# Nanobody mutations against a GldM C-terminal domain-containing protein

Target, gliding motility-associated protein GldM C-terminal domain-containing protein from unclassified Bacteroidota: MKKIFIILAVMLAGYLPELNAQESKAPASCKVYLNDKVISDVTIADALAWTELTPPTVQCDDGKIYKLETFQINYLTLKPFMNKDFGIGEGGFPILARDAIKNGNVGDTVILKEVTYTDEKGNKNTLPIISIKLK

Starting nanobody, numbered sequentially like the target: EVQLVESGGGTVQPGGSLRLSCEVSGTDISLLITGWDRQAPGKQRELVATIIDEDRIGYADSVKGRFAISRDKDKNTVYLEMNNLKPEDTAVYYCDVIPLYYGGPANGESWGQGTQVTVSS

The two are predicted to dock like this:
Amino acid sequence: MKKIFIILAVMLAGYLPELNAQESKAPASCKVYLNDKVISDVTIADALAWTELTPPTVQCDDGKIYKLETFQINYLTLKPFMNKDFGIGEGGFPILARDAIKNGNVGDTVILKEVTYTDEKGNKNTLPIISIKLK
Amino acid sequence: EVQLVESGGGTVQPGGSLRLSCEVSGTDISLLITGWDRQAPGKQRELVATIIDEDRIGYADSVKGRFAISRDKDKNTVYLEMNNLKPEDTAVYYCDVIPLYYGGPANGESWGQGTQVTVSS
């Protein structure tokens, strides 16, 4: 019995939160994916591929995949210098935000705030701000 | 967690100068979009200046040529040099930071309590 517990503890050693991830402090790490790639700097064409039919997904290190649900979107430009609030997106960009991106410039920054998903227990979770430079 | 401490506000005469400072702790400022907003009484908060990265700096038209934003990476501090101040520059000024890139958990948009700038006529 004690050897079985030791073996089970060793099997968990590769994933022991108290040794590797400091279980009490570290939430699950999640990333946003677009077309099966971690979202990062995107081309204008890639940004325009975001639709409500092919929304970004939230993929966490627990192996689970969630639908990105809501976000507040700002569009930061330097020429002209402004930070435009386009309101709330639901699964995809609002139409006015899509239009701004379509007519945008390389180096413009899309900022997603209050990014949410619902986990398997029905809890609403918020991700860190997502800043995306158009390229 | 990111913490911001703004300072350097005060009362000056028209044409005067002030330097605002924003000390950042909890992360390296080179990982942040950093900037300054302001809010005058009864007005909406407005964007004043932003450094997106070393090559991308913007200013509101109302302050262009008079204000300069900069950073000191050794002191992890963002500055706003304000010159030729006018009564319309009177406001509470807020340092504002946003993560520069996606990939970090726990970083959100943050700003401090603000520092008052008053340009008395």

All structures and binding effects are computational predictions, not experimental measurements.

## Round 1

Tyr59→Leu with Pro99→Met is predicted to bind much more weakly than the starting design, which remains the working design. The variant has no reliable pose. Tyr59 only grazes target Phe81, whereas Pro99, in CDR3, rests against target Ile129 and hydrogen-bonds through its backbone to Ser131. Proline's rigidity may support that arrangement.

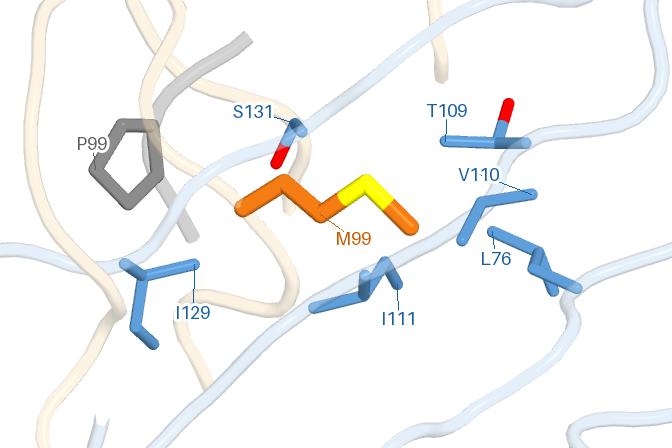
Pro99→Met overlaid on the earlier pose near target Ile129 and Ser131, with the old side chain gray, the new one orange and target residues blue. The close-ups each come from a single predicted structure, whose polar contacts are dashed; only those that persist from model to model count as bonds in the text.

## Round 2

Ile52→Ala, Tyr59→Ser and Ala106→Val together sharply lower predicted affinity, leaving the binding mode uncertain. Ile52, in CDR2, lies against target Leu76 and Leu78, while the other two residues make marginal contacts. Shortening it plausibly costs hydrophobic packing, although its effect is not isolated.

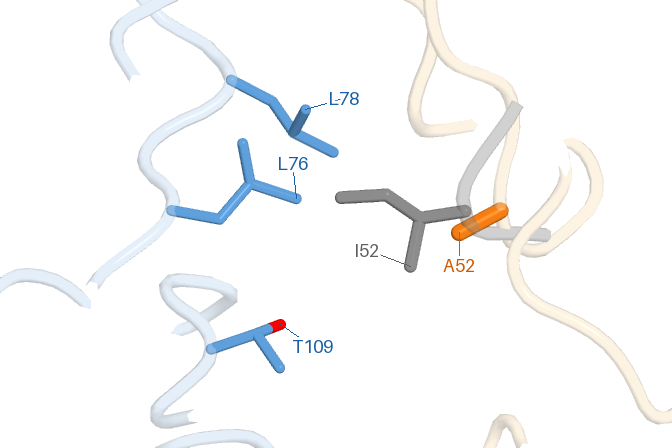
Ile52→Ala near target Leu76 and Leu78.

## Round 3

Tyr59→Ile plus Tyr102→Ile is predicted to diminish binding, and no dependable pose emerges. Tyr102, in CDR3, contacts target Lys31, Val32, Val38, Ile39 and Ile130 and hydrogen-bonds to the Val32 backbone. Isoleucine has neither its reach nor its hydroxyl, which may explain the loss.

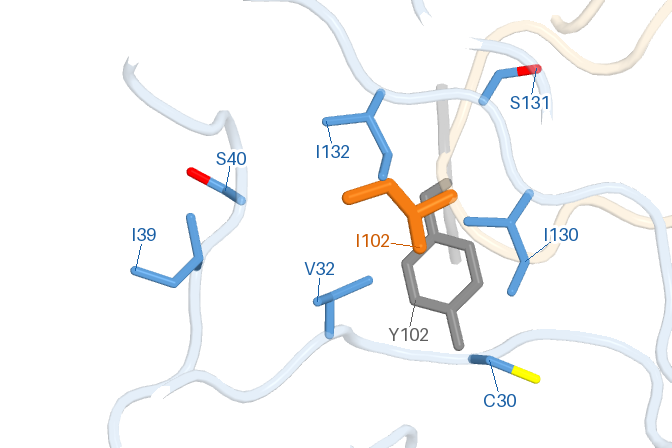
Tyr102→Ile near target Val32, Ile39 and Ile130.

## Round 4

With Gly104→Tyr and Glu109→Gln, predicted affinity is lower and the pose is unresolved. Glutamine gives up Glu109's salt bridge to target Lys113. Gly104 has no persistent target contact, but a bulky replacement could distort CDR3. This pair cannot separate the two effects.

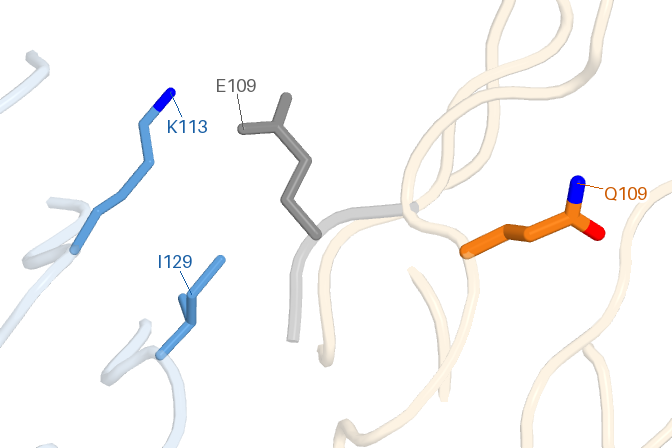
Glu109→Gln overlaid on the earlier pose near target Lys113 and Ile129.

## Round 5

The combination of Arg56→Glu, Tyr102→Met and Gly104→Ile is predicted to bind more weakly. Arg56, in CDR2, touches target Leu78 and Lys133 and hydrogen-bonds to the target's Gly107 backbone. Glutamate would relieve charge repulsion with Lys133 but cannot donate that bond, and methionine lacks Tyr102's ring and hydroxyl. With no trustworthy pose, the cause stays open.

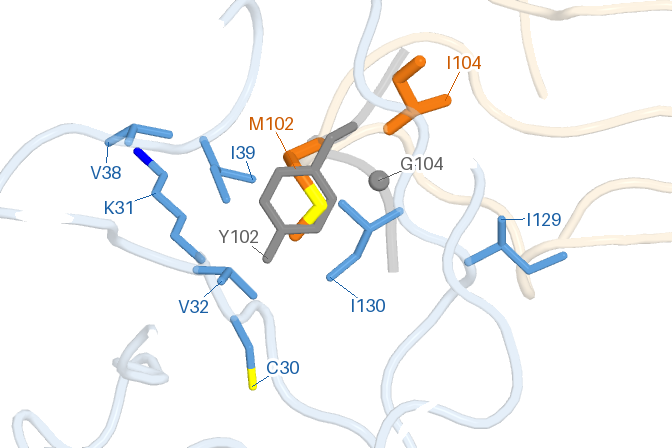
Tyr102→Met and Gly104→Ile near target Val32, Val38, Ile39 and Ile130.

## Round 6

Tyr102→Pro alone is predicted to diminish binding and yields no well-defined complex. Proline probably cannot span the hydrophobic patch around target Ile39 and Ile130, and it has no hydroxyl to offer the Val32 backbone.

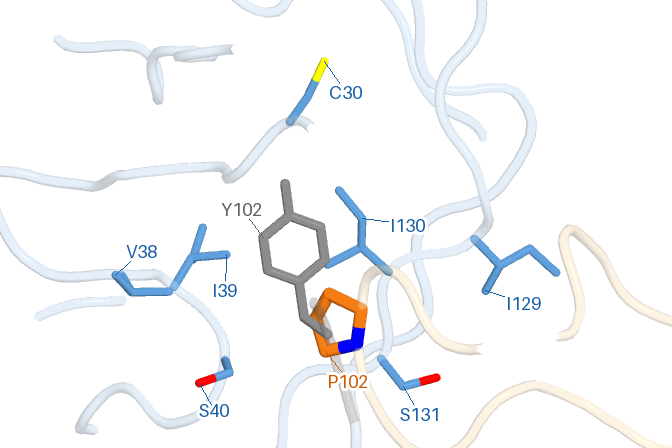
Tyr102→Pro near target Val38, Ile39 and Ile130.

## Round 7

Tyr101→Arg with Glu109→Gln leaves predicted affinity essentially unchanged, so the starting design is retained. Arg101 brushes target Ser131 as tyrosine did, Gln109 replaces the salt bridge to target Lys113 with a hydrogen bond, and Tyr102 loses its packing against target Val32. A neutral polar partner for Lys113 appears adequate here, which casts suspicion on Gly104→Tyr in round 4.

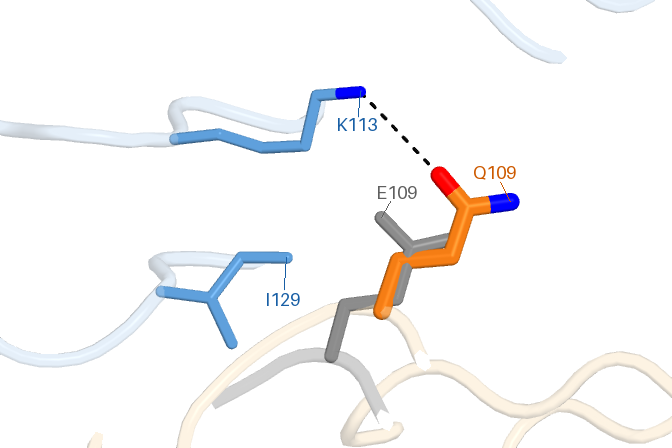
Glu109→Gln near target Lys113 and Ile129.

## Round 8

Pro99→Tyr, Tyr102→Pro and Asn107→His give a much lower predicted affinity, with no credible pose. All three sit where CDR3 meets target residues 129–131, and Asn107 pairs backbone to backbone with Ile129. The loss exceeds that of Tyr102→Pro alone, suggesting that at least one added mutation disturbs this register.

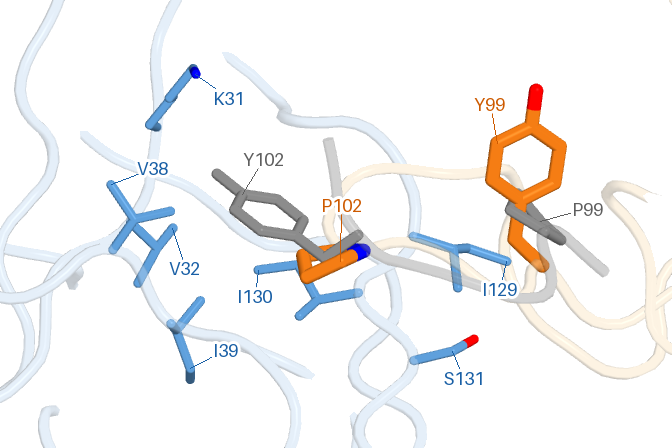
Tyr102→Pro and Pro99→Tyr overlaid on the earlier pose near target Val32, Ile129 and Ser131.

## Round 9

Tyr59→Leu with Gly108→Val is predicted to bind more tightly and becomes the working design. Like their predecessors, Leu59 and Val108 only skim target Phe81 and Ile129, respectively.

The contacts shift elsewhere. Tyr102 gains a backbone-to-backbone hydrogen bond with target Ser131, while framework Leu47 reaches target Asn83 and Thr50 in CDR2 reaches Leu76. Ile52 loses target Leu76, and Arg56 loses its Gly107 bond and Lys133 packing. Valine may stiffen CDR3, but neither mutation can be credited alone. Leucine's acceptance at position 59 points to Pro99→Met as the likelier problem in round 1.

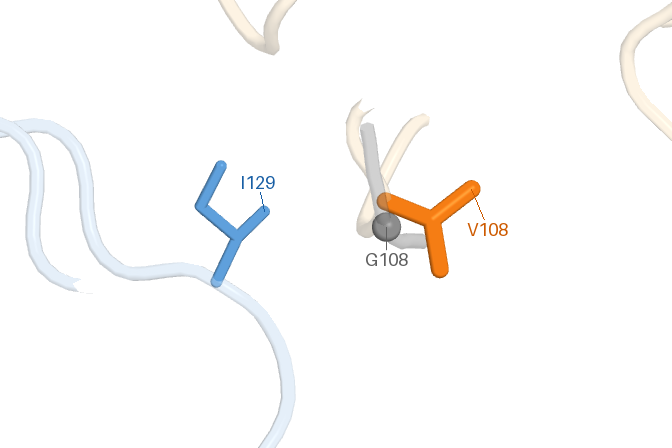
Gly108→Val near target Ile129.

## Round 10

Leu100→Asn, Tyr101→Arg and Ser110→Val, all in CDR3, are predicted to boost binding and are carried forward. Leu100 only grazed target Ser131, whereas Asn100 hydrogen-bonds to target Lys133 through both backbone and side chain. Arg101 stays peripheral, and position 110 still has no steady contact. Arg56 moves clear of Lys133's charge, and Thr50 loses target Leu76. A polar partner for the lysine is a plausible, though unisolated, source of the gain.

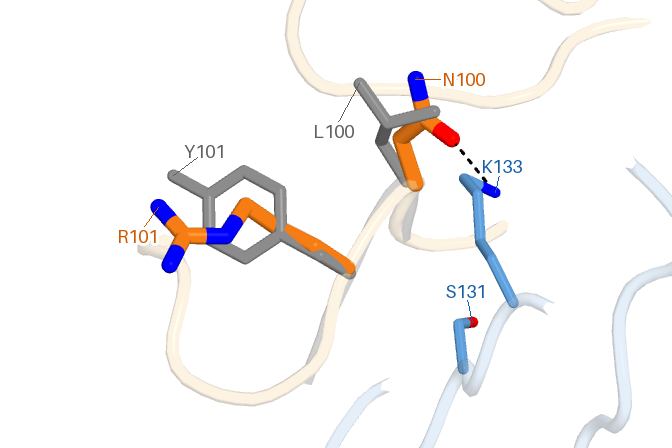
Leu100→Asn and Tyr101→Arg near target Ser131 and Lys133.

## Round 11

Ile33→Leu, Arg101→Leu and Tyr102→Val are predicted to bind far more weakly than the working design, and the variant cannot be placed reliably. Ile33, in CDR1, sits against target Leu76, while Arg101 makes little contact. Valine cannot reproduce Tyr102's reach or its bond to target Val32, although reshaping position 33 may also contribute.

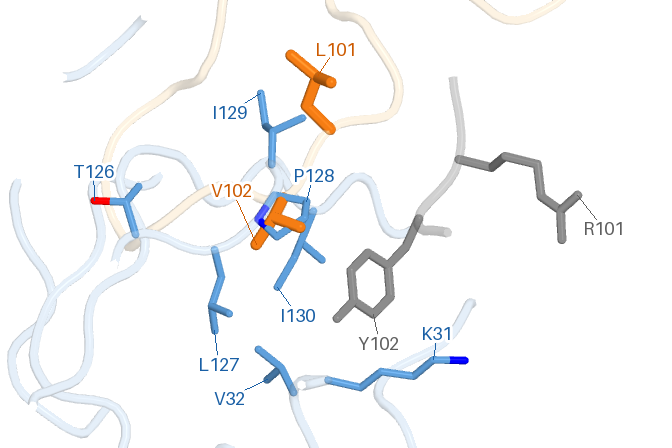
Tyr102→Val and Arg101→Leu overlaid on the earlier pose near target Val32, Ile129 and Ile130.

## Round 12

Predicted affinity falls steeply with Gly58→Phe, and no convincing pose remains. This CDR2 glycine lies just within reach of target Leu78 and Phe81. Although those neighbors are hydrophobic, there is probably too little room for a ring.

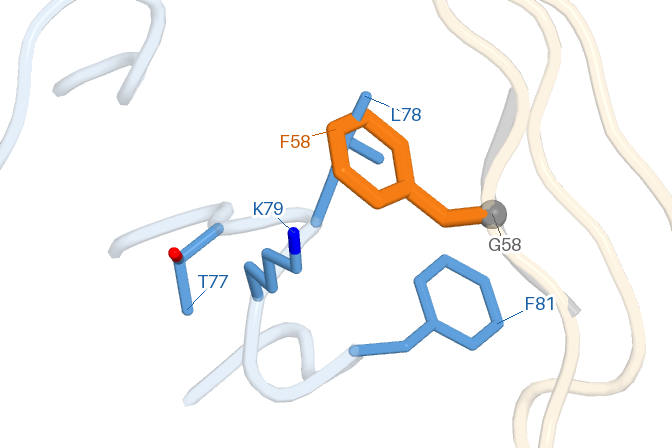
Gly58→Phe overlaid on the earlier pose near target Leu78 and Phe81.

## Round 13

Ile33→Val is predicted to diminish binding greatly. Isoleucine nestles against target Leu76, but valine, one carbon smaller, makes only glancing contact. So large an effect suggests that this hydrophobic contact needs a close fit.

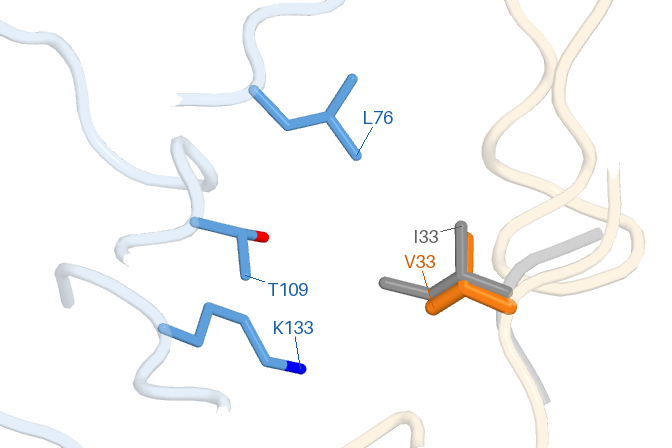
Ile33→Val near target Leu76, Thr109 and Lys133.

## Round 14

Asn107→Phe raises predicted affinity and joins the working design. The backbone pairing with target Ile129 persists, and packing shifts from target Pro128 to Ile129, a nonpolar partner that probably suits the ring. Ala106 now covers Pro128, and Thr50 regains target Leu76. These gains appear to outweigh the loss of Asn100's side-chain bond to target Lys133 and the return of Arg56 toward that lysine's charge.

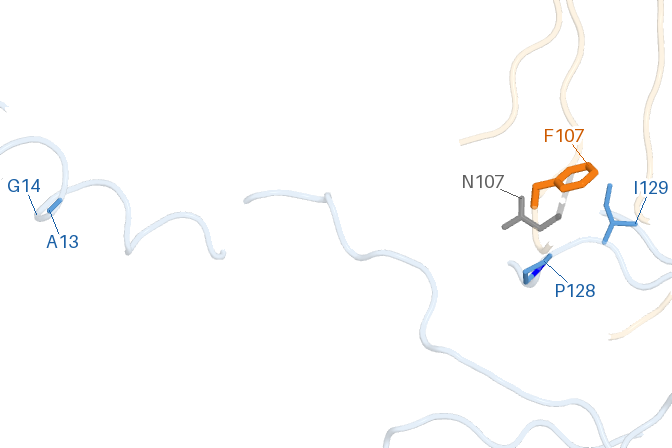
Asn107→Phe near target Pro128 and Ile129.

## Round 15

Ile52→Leu, Gly58→Ala and Ile98→Leu together are predicted to bind much more weakly, with no settled binding mode. Ile52 contacts target Leu78, and Ile98 in CDR3 contacts target Ile111. Leucine preserves hydrophobicity but changes branching, while alanine adds bulk near target Leu78 and Phe81. Any of these could spoil the fit.

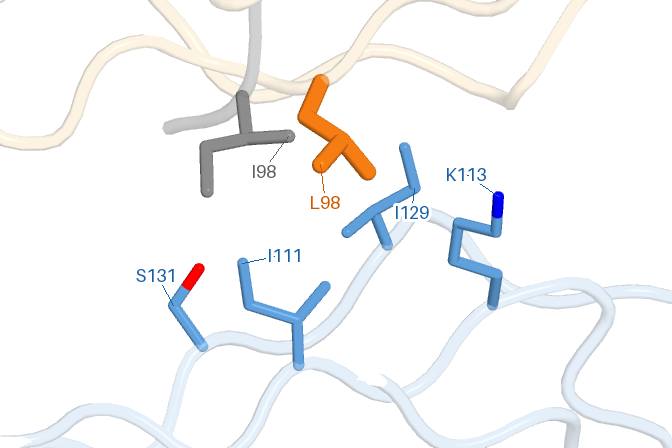
Ile98→Leu near target Ile111 and Ile129.

## Round 16

Tyr102→Arg is predicted to diminish binding severely, leaving the pose undetermined. Arginine is long and can donate hydrogen bonds, but its charge is likely a poor match for the hydrophobic site formed by target Val38, Ile39 and Ile130.

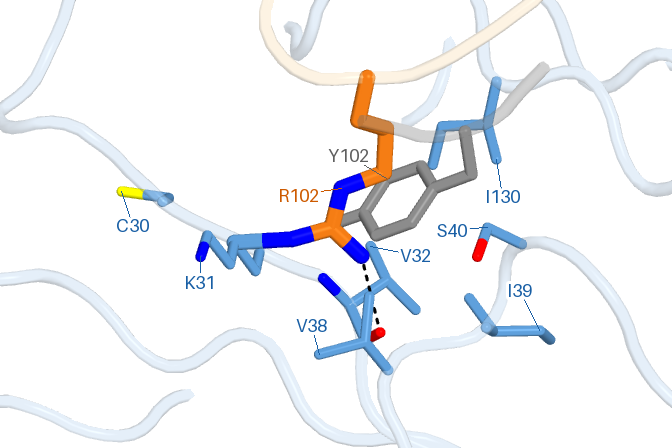
Tyr102→Arg near target Val32, Val38, Ile39 and Ile130.

## Final design and target preferences

The best design is that of round 14, carrying Tyr59→Leu, Leu100→Asn, Tyr101→Arg, Asn107→Phe, Gly108→Val and Ser110→Val. Its interface is confidently modelled, and it is predicted to bind much more tightly than the starting nanobody.

Final sequence: EVQLVESGGGTVQPGGSLRLSCEVSGTDISLLITGWDRQAPGKQRELVATIIDEDRIGLADSVKGRFAISRDKDKNTVYLEMNNLKPEDTAVYYCDVIPNRYGGPAFVEVWGQGTQVTVSS

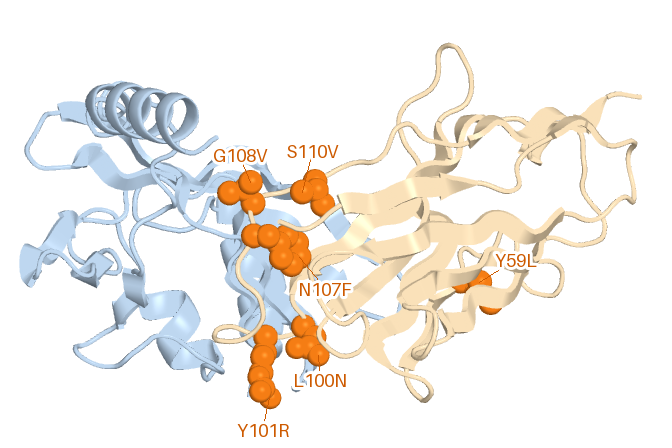
The final complex, with the target pale blue, the binder pale orange and side chains that differ from the start shown as orange spheres.

The predictions favor a CDR3 that hydrogen-bonds along target Ile129, Ser131 and Lys133 through the backbones of binder residues 107, 99, 102 and 100. They favor tyrosine at 102, against target Val38, Ile39 and Ile130 with a bond to Val32, and proline at 99 and phenylalanine at 107 beside target Ile129. Ile98 covers target Ile111. Polar side chains appear to suit the target's lysines: asparagine at 100 near Lys133, and glutamate or glutamine at 109 for Lys113.

Around target Leu76, Leu78 and Phe81, the predictions favor the close, largely hydrophobic fit of binder Ile33, Leu47, Thr50 and Ile52. The clearest things to avoid are replacing Tyr102, shortening Ile33 and adding bulk at Gly58. Mutations at binder positions 52, 98, 99 and 104 also accompany predicted losses, though only in combinations.